# Fitting an antibody to a ComEA family protein

The binder covers a patch of helix and loop where charged side chains flank a short asparagine, glycine and proline stretch. This surface belongs to a ComEA family DNA-binding protein from a Methylococcaceae bacterium, and the binder is an antibody Fv. All structures and binding effects here are computed, and none is measured.

Target sequence: MIKYFIFLLFFSITLHAEPININTSNATEVANALNGIGLKKANAIIDFREKNGPFSSLNELTRVKGIGQKTLNKNQHNINFANP

Starting antibody: VH: EVQLQESGPSLVKPSQTLSLTCSVTGDTDTDGLWSWIRKFPGNKLEYMGYIRYDGITFYHPSLKSRISITRDTSKNQYYLQLNSVTTEDTATYYCARGMPYYWGQGTSVTVSS VL: DIVLTQSPATLSVTPGDSVSLSCRASQSSSNNHHWYQQKSHESPRLLIKYANELASGIPSRFSGSGSGTDFTLSINSVETEDFGMYFCQQKNGWLVTFGGGTKLEIK

Structure prediction before any mutation:
């Protein structure tokens, strides 16, 4: 009984790779989490967010200089816009 | 250079609607975010909400039932409407742009009988 | 709800002193933490963004540091034009919170 309970608890705490929240993350976190997005592009994402407010959709990211549809497709599963 | 100027009544009675206008002069981008911020007596700041270039709004949860932020882009004007005011809404009201980088000069509003 | 606690509430100094102002957040924000100055009869202005980035046009005697929940604004050699209110701000997505402020005044 206790043996199976401990096994289930251990299994449930492994490997939850959460998407980054593009509206709360800083440039370093964005660059570390997203493929093909280095610090320069991550700073461009932050600058866009500062000017225009939080991103409202995934497609809005393509308005950021250096972020095209190809880069977006690579990363779409790792990005969310949830309000915290 | 972008300049922001608030205007509206300086005195409003309890239970009425406070309506303020932010007039924007200078070059305006096709992008942007405009927000309303107030400073209470005692120097406490509260971020009230914003309207984006695409018309999407956000309102502070404590104000969500009473606040409306709108715009008239043909006049370069942004509006705050706060319903059912009480004396606790007495504050200096600022409009602001961006992060904010630019703040208006502020307008003092007293809510009193 | 996020609470930003600034300390001290008032800091009295002589021009030329170096000072540090504290802001403690009840929750982390991934350094989406900013500092504003408001002088008497003026609008606020941005000093520091993202904990440690100096805003455009701000003198280098201002600096920011900290991470997580503990943030500091430092002024090296306070000048007479620096007296006034200082506010920290934190953004958690759409939610924006300001601290209660620190008044920097002449001793």
């Amino acid at each position: 009984m206790i043996k199976y309970f401990i096994f289930l608890l251990f299994f449930s705490i492994t490997l939850h790779a959460e998407p980054i929240n593009i509206n709360t993350s800083n440039a370093t976190e964005v660059a570390n989490a997203l493929n093909g997005i280095g610090l320069k592009k991550a700073n461009a994402i932050i600058d866009f967010r500062e000017k225009n407010g939080p991103f409202s959709s995934l497609n809005e990211l393509t308005r950021v200089k250096g972020i095209g549809q190809k880069t977006l497709n690579k990363n779409q599963h790792n990005i969310n816009f949830a309000n915290p | 250079e972008v300049q922001l100027q608030e205007s509206g009544p300086s005195l409003v009675k309890p239970s009425q609607t406070l309506s303020l206008t932010c007039s924007v002069t200078g070059d305006t981008d096709t992008d942007g975010l405009w927000s309303w911020i107030r400073k209470f007596p005692g120097n406490k700041l509260e971020y009230m909400g914003y309207i984006r270039y695409d018309g999407i709004t956000f309102y502070h949860p404590s104000l969500k039932s009473r606040i409306s932020i709108t715009r008239d882009t043909s006049k370069n004007q942004y509006y705050l409407q706060l319903n059912s005011v009480t004396t606790e809404d007495t504050a200096t009201y600022y409009c602001a742009r961006g992060m904010p980088y630019y703040w208006g000069q502020g307008t003092s509003v007293t809510v009193s009988s | 709800d996020i609470v930003l606690t600034q300390s001290p509430a008032t800091l009295s100094v002589t021009p030329g002193d170096s000072v540090s102002l504290s802001c403690r957040a009840s929750q982390s924000s991934s350094n989406n933490h900013h500092w504003y100055q408001q002088k008497s009869h003026e609008s606020p202005r941005l000093l520091i963004k993202y904990a440690n980035e100096l805003a455009s046009g701000i003198p280098s005697r201002f600096s920011g540091s900290g991470s997580g929940t503990d943030f500091t604004l430092s002024i090296n050699s306070v000048e007479t034009e620096d007296f006034g209110m200082y506010f920290c701000q934190q953004k958690n997505g759409w939610l924006v919170t300001f601290g209660g402020g620190t008044k920097l005044e002449i001793k």

Heavy and light chain residues carry the prefixes H: and L:, while target residues have none. Numbering is sequential along each chain and follows no antibody scheme. Each step mutates the parent, the best design so far.

## 1. H:Tyr53Trp/L:Asn92Lys

H:Tyr53 rests against Asn52 and Arg63 and hydrogen-bonds to Glu60 and Arg63, while L:Asn92 grazes Thr24, Asn83 and Pro84. Is it true that variant and parent should bind about equally?

No, the variant is predicted to bind worse. It cannot be placed reliably on the target, so its contacts are unknown. Tryptophan may be too bulky here, though the lysine could also contribute.

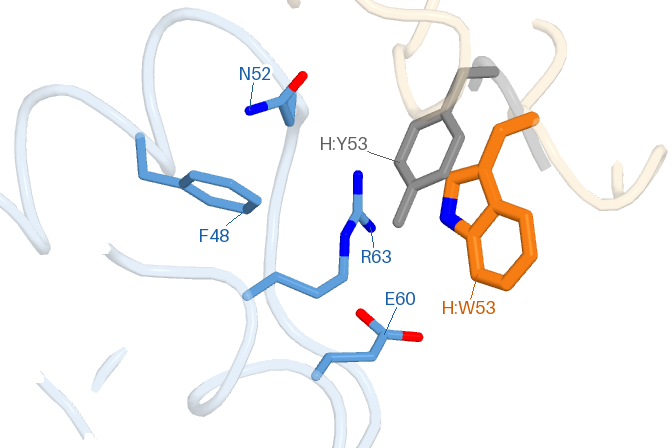
H:Tyr53Trp near Asn52, Glu60 and Arg63, with the old side chain gray, the new one orange and target residues blue. Throughout, dashed lines are the polar contacts of just the one model drawn; only those that persist from model to model count as bonds in the text.

## 2. H:Tyr101Lys

H:Tyr101, in the third heavy loop, hydrogen-bonds to Glu50. Would lysine be expected to raise or lower binding?

Raise it, most likely, and this variant becomes the parent. The lysine makes no lasting target contact, so contacts do not explain the gain. Longer-range attraction to Glu50 is one possibility.

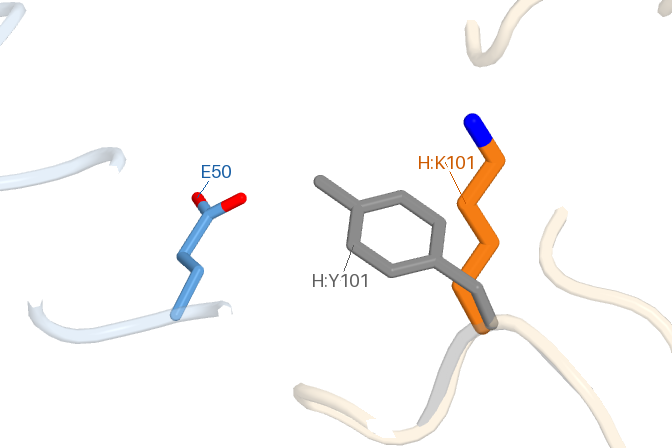
H:Tyr101Lys beside Glu50.

## 3. H:Asp29Glu/H:Tyr53Met/L:Ser30Met

H:Asp29 forms a salt bridge with Lys51, H:Tyr53 bonds to Glu60 and Arg63, and L:Ser30 brushes Thr24, Asn26 and Glu29. What happens to target engagement?

It probably becomes far weaker. No dependable bound structure emerges. Losing the tyrosine's ring and hydroxyl is a plausible cause, but the three mutations cannot be separated.

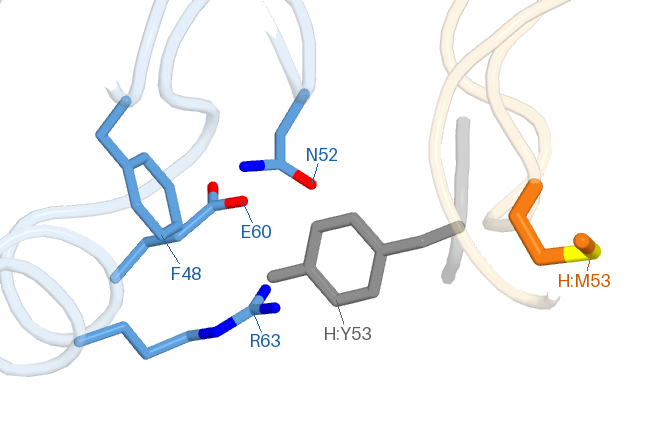
H:Tyr53Met among Phe48, Asn52, Glu60 and Arg63.

## 4. H:Leu33Phe/L:Gly93Gln/L:Val96Trp

H:Leu33 shares a backbone hydrogen bond with Lys51 and lies against Asn52 and Gly53. In the third light loop, L:Gly93 skims Thr24 and Pro54, and L:Val96 has no consistent contact. Is predicted binding increased, decreased or unchanged?

Greatly increased, and all three mutations carry forward. H:Phe33 keeps the leucine's contacts and adds packing against Lys51, L:Trp96 reaches Pro54, and L:Gln93 grazes Pro84. Nearby, H:Asp31 switches its salt bridge from Arg63 to Lys51. The two aromatic rings probably cover this stretch more fully than the smaller side chains do.

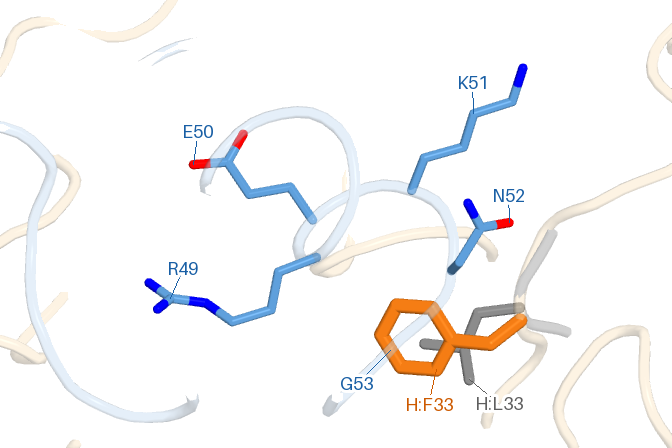
H:Leu33Phe beside Lys51, Asn52 and Gly53.

## 5. H:Gly32Arg/L:Lys49Leu/L:Tyr50Phe

The H:Gly32 backbone bonds to Asn52, and the framework residue L:Lys49 pairs with Glu50. L:Tyr50 contacts Asn26 and Ile46 and hydrogen-bonds to Arg49 and Glu50. Should this variant match the parent?

No, its modelled binding is worse. Those hydrogen bonds and the salt bridge disappear, although L:Phe50 still lies against Ile46 and Glu50. L:Lys91 now pairs with Glu50, apparently without making up the loss.

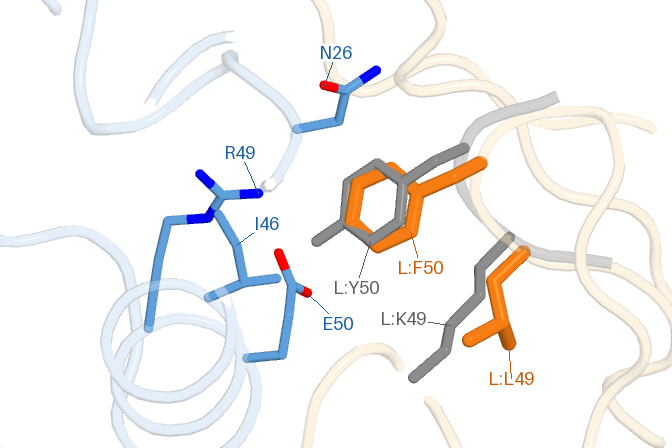
L:Lys49Leu/L:Tyr50Phe near Asn26, Ile46, Arg49 and Glu50.

## 6. H:Tyr50Phe/H:Ile56Gly/H:Arg97Gly

H:Tyr50 sits on Pro54, H:Ile56 brushes Ser56, and H:Arg97 lies near the similarly charged Lys51. Would you expect binding to rise or fall?

It most likely falls. H:Phe50 still covers Pro54, neither glycine holds a contact, and H:Asp31 trades Lys51 and Asn52 for Arg63. Two new glycines may loosen the loops enough to outweigh any relief from charge repulsion.

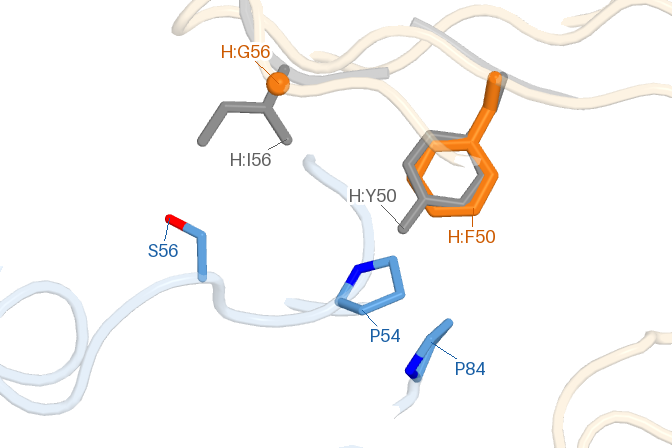
H:Tyr50Phe/H:Ile56Gly near Pro54, Ser56 and Pro84.

## 7. H:Gly32Ala/L:Ser30His

H:Gly32 bonds to Asn52 through its backbone, while L:Ser30 only just reaches Thr24. What do you predict for engagement?

Probably weaker engagement. H:Ala32 loses that bond, and H:Asp31 loses Lys51 and now bonds to Asn52 through its backbone. L:His30 merely grazes Glu29. Even a methyl group may disturb the fit of the first heavy loop.

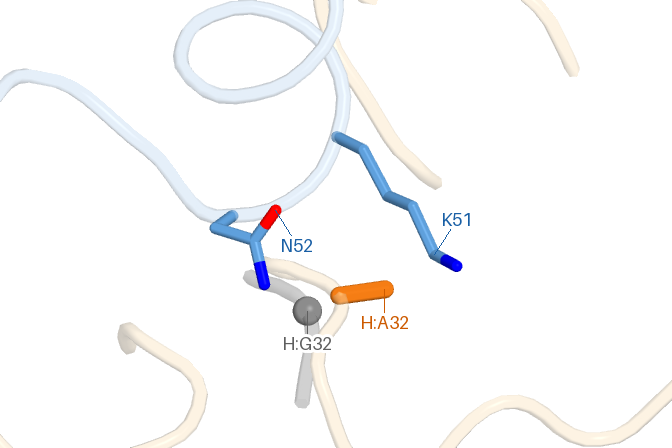
H:Gly32Ala beside Lys51 and Asn52.

## 8. H:Arg52Glu

H:Arg52, in the second heavy loop, forms a salt bridge with Glu60 and bonds to the Pro54 backbone. Does binding increase, decrease or stay unchanged?

It is predicted to decrease sharply, with no trustworthy placement on the target. Glutamate cannot donate a hydrogen bond to a backbone carbonyl and probably repels Glu60.

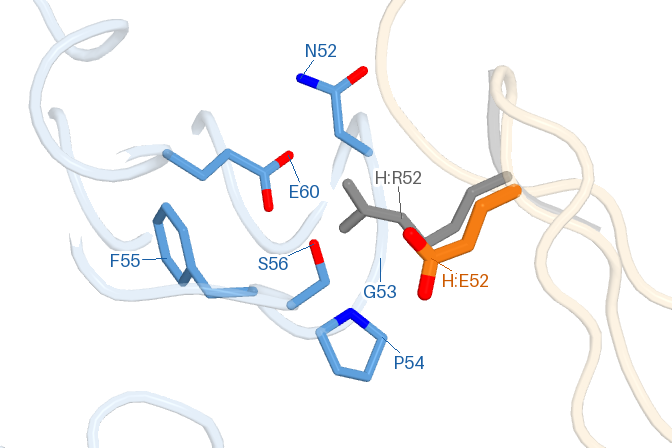
H:Arg52Glu laid onto the parent's pose, near Pro54 and Glu60.

## 9. H:Tyr53Phe/H:Gly98Glu

H:Tyr53 touches Asn52 and bonds to Glu60 and Arg63, while H:Gly98 skims Glu50 and Lys51. Do variant and parent bind about equally?

Yes, by prediction, and the parent stays. H:Phe53 retains only the Asn52 contact, and H:Glu98 settles against Lys51. Either the hydroxyl matters little or the new glutamate offsets its loss.

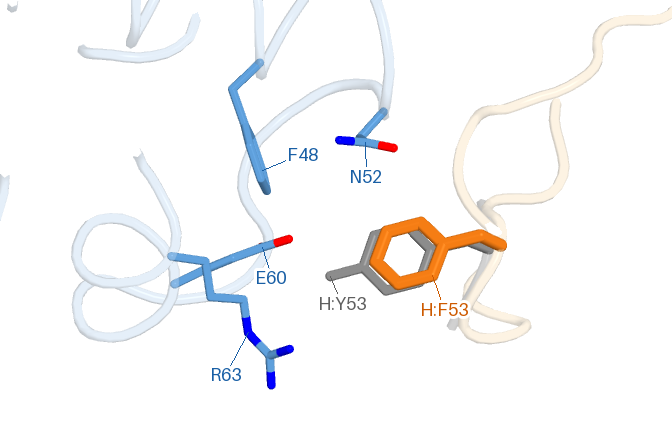
H:Tyr53Phe among Phe48, Asn52, Glu60 and Arg63.

## 10. H:Arg52Lys/L:Lys91Thr

H:Arg52 holds Glu60 and the Pro54 backbone, whereas L:Lys91 hardly reaches Thr24. Should these mutations raise or lower binding?

Raise it, most likely, giving a new parent. H:Lys52 keeps both interactions and adds a bond to the Asn52 backbone, and L:Thr91 brushes Thr24 and Pro84. H:Tyr53 gains packing against Glu60, though H:Met99 loses Glu50 and H:Asp31 loses its Asn52 bond. Lysine seems to supply the charge this site favors, but either mutation could account for the gain.

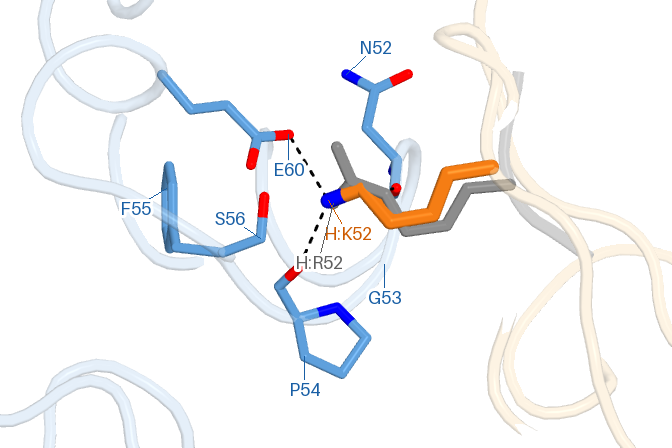
H:Arg52Lys near Asn52, Pro54 and Glu60.

## 11. H:Phe33Asn

H:Phe33 covers Lys51, Asn52 and Gly53 and bonds to the Lys51 backbone. What follows for engagement when asparagine replaces it?

Probably much weaker engagement. H:Asn33 bonds to the Asn52 backbone instead and retains packing only with Gly53. H:Gly32 and H:Tyr53 each lose a hydrogen bond too. This single mutation suggests that a large nonpolar side chain here helps seat its neighbors.

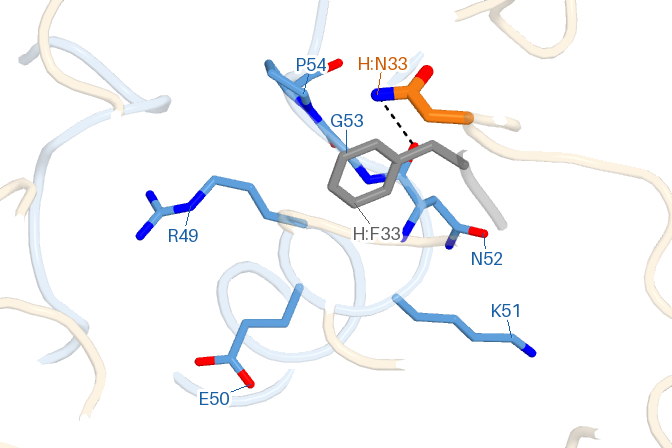
H:Phe33Asn beside Lys51, Asn52 and Gly53.

## 12. H:Arg97Lys/H:Pro100Leu/L:Trp94Leu

H:Arg97 sits near the positive Lys51, H:Pro100 has no stable contact, and L:Trp94 leans on Pro84. Would you class binding as increased, decreased or unchanged?

Increased, in the prediction, so this variant becomes the parent. L:Leu94 meets both Asn83 and Pro84, while neither new heavy residue holds a contact. H:Met99 regains Glu50, and H:Asp31 bonds to Asn52 again. Less repulsion near Lys51 and better loop seating may both help.

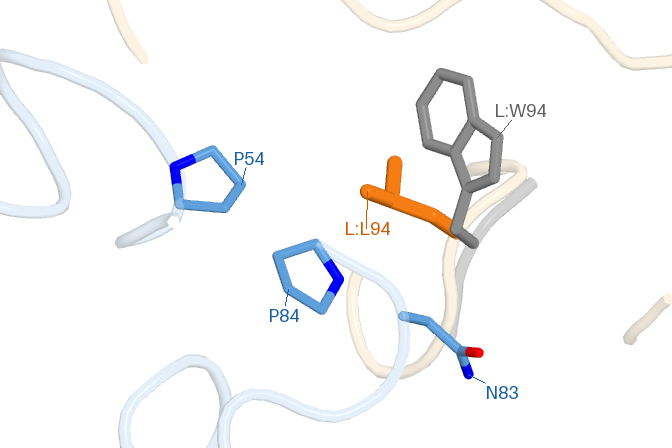
L:Trp94Leu near Pro54, Asn83 and Pro84.

## 13. H:Gly32Arg/H:Tyr50Leu/H:Tyr53Phe

H:Gly32 bonds to Asn52, H:Tyr50 covers Pro54, and H:Tyr53 contacts Phe48, Asn52, Glu60 and Arg63. Is the variant likely to equal the parent?

No, it is predicted to bind far worse. H:Arg32 bonds to Asn52 and the Lys51 backbone, and H:Leu50 still meets Pro54, but H:Phe53 keeps only Asn52. H:Asp29 loses Lys51 altogether. Since H:Phe53 appears tolerated in step 9, suspicion falls more on the other two mutations.

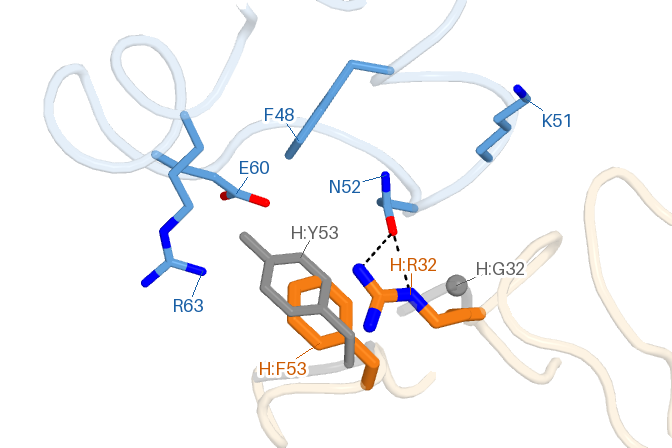
H:Gly32Arg/H:Tyr53Phe near Lys51, Asn52, Glu60 and Arg63.

## 14. H:Gly32Ala/H:Tyr50Arg/H:Ile56Leu

In the parent, H:Gly32 bonds to Asn52, H:Tyr50 rests on Pro54 and H:Ile56 grazes Ser56. Would binding be expected to go up or down?

Far down, most likely. H:Arg50 and H:Leu56 keep similar contacts, but H:Ala32 loses its bond, H:Asp31 loses its packing, and H:Met99 loses its backbone bond to Glu50. Alanine may again disturb the loop, and arginine may suit Pro54 less well than a ring does.

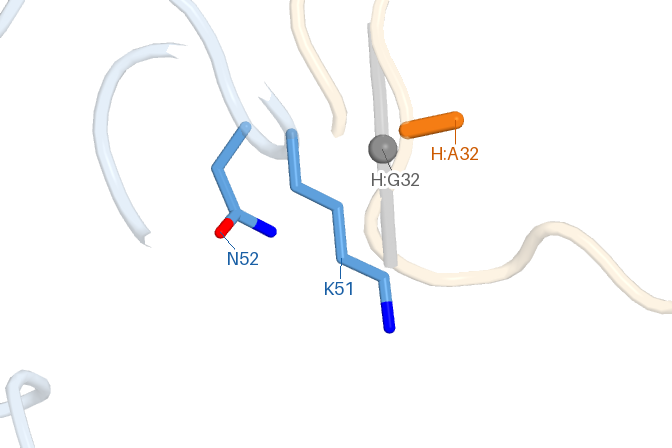
H:Gly32Ala with Lys51 and Asn52.

## 15. H:Asp31Glu/H:Phe33Leu/L:Asn92Pro

H:Asp31 pairs with Lys51 and bonds to Asn52, H:Phe33 spans Lys51 to Gly53, and L:Asn92 brushes Thr24. How should engagement respond?

It probably weakens. H:Glu31 keeps Asn52 and bridges both Lys51 and Arg63, but neither H:Leu33 nor H:Asp29 packs against Lys51, and L:Pro92 holds no contact. Reduced cover over Lys51 may outweigh the extra salt bridge, consistent with step 4.

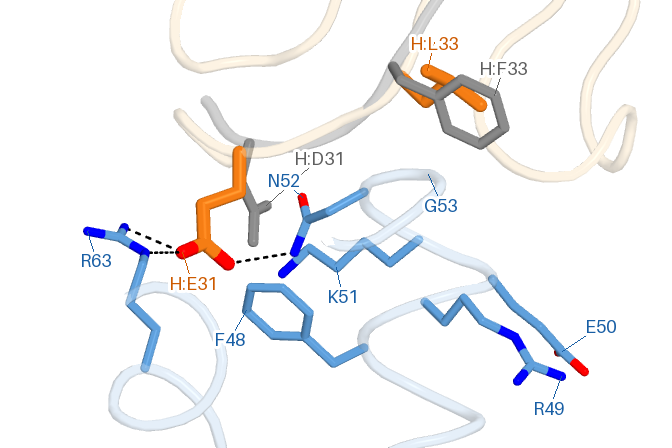
H:Asp31Glu/H:Phe33Leu near Lys51, Asn52, Gly53 and Arg63.

## 16. H:Asp31Lys/H:Phe33Gln/L:Tyr50Trp

H:Asp31 and H:Phe33 both engage Lys51 and Asn52, and L:Tyr50 bonds to Glu50. Is computed binding increased, decreased or unchanged?

Greatly decreased. H:Lys31 sits near the positive Arg63, and H:Gln33 makes only a backbone bond with Asn52. L:Trp50 keeps a bond to Glu50 and touches Arg49, so the charge reversal and the lost heavy-chain ring are the likelier causes.

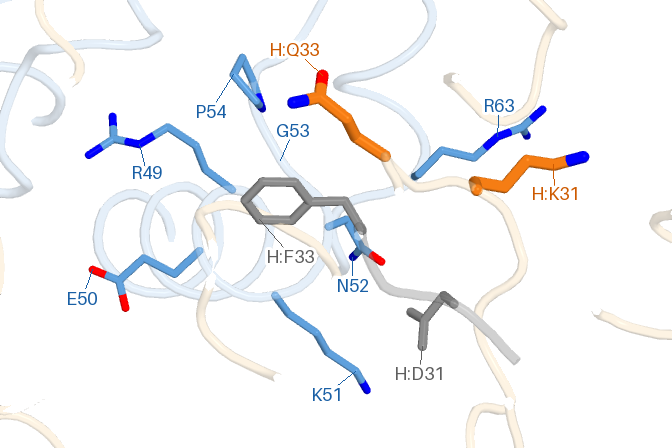
H:Asp31Lys/H:Phe33Gln near Lys51, Asn52 and Arg63.

## What the target asks of a binder

The best design carries the mutations from steps 2, 4, 10 and 12. It has a confidently modelled interface and is predicted to bind far better than the starting antibody.

Its sequence: VH: EVQLQESGPSLVKPSQTLSLTCSVTGDTDTDGFWSWIRKFPGNKLEYMGYIKYDGITFYHPSLKSRISITRDTSKNQYYLQLNSVTTEDTATYYCAKGMLKYWGQGTSVTVSS VL: DIVLTQSPATLSVTPGDSVSLSCRASQSSSNNHHWYQQKSHESPRLLIKYANELASGIPSRFSGSGSGTDFTLSINSVETEDFGMYFCQQTNQLLWTFGGGTKLEIK

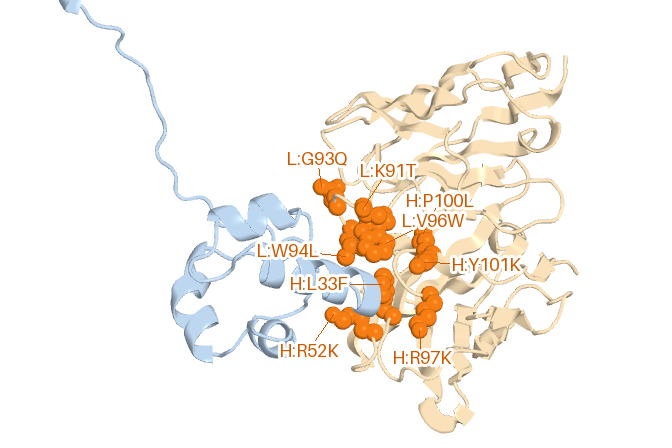
The whole final complex, with the target pale blue, the binder pale orange and side chains that differ from the start as orange spheres.

The predictions favor close cover of the target from Lys51 to Pro54, with complementary charges on either side. The clearest evidence supports phenylalanine at H:33, over Lys51, Asn52 and Gly53, and a positive side chain at H:52, facing Glu60. Lysine is also preferred to tyrosine at H:101, despite making no lasting contact.

Evidence from combined mutations is less certain. It favors acidic residues at H:29 and H:31 beside Lys51, glycine at H:32, and a tyrosine-sized ring at H:53. It also supports aromatic side chains at H:50 and L:96 against Pro54, a hydrogen-bond donor at L:50 for Glu50, and leucine at L:94 near Asn83 and Pro84.

The predictions argue against a negative charge at H:52 or a polar amide at H:33 and, more tentatively, against a positive charge at H:31 or adding a side chain at H:32.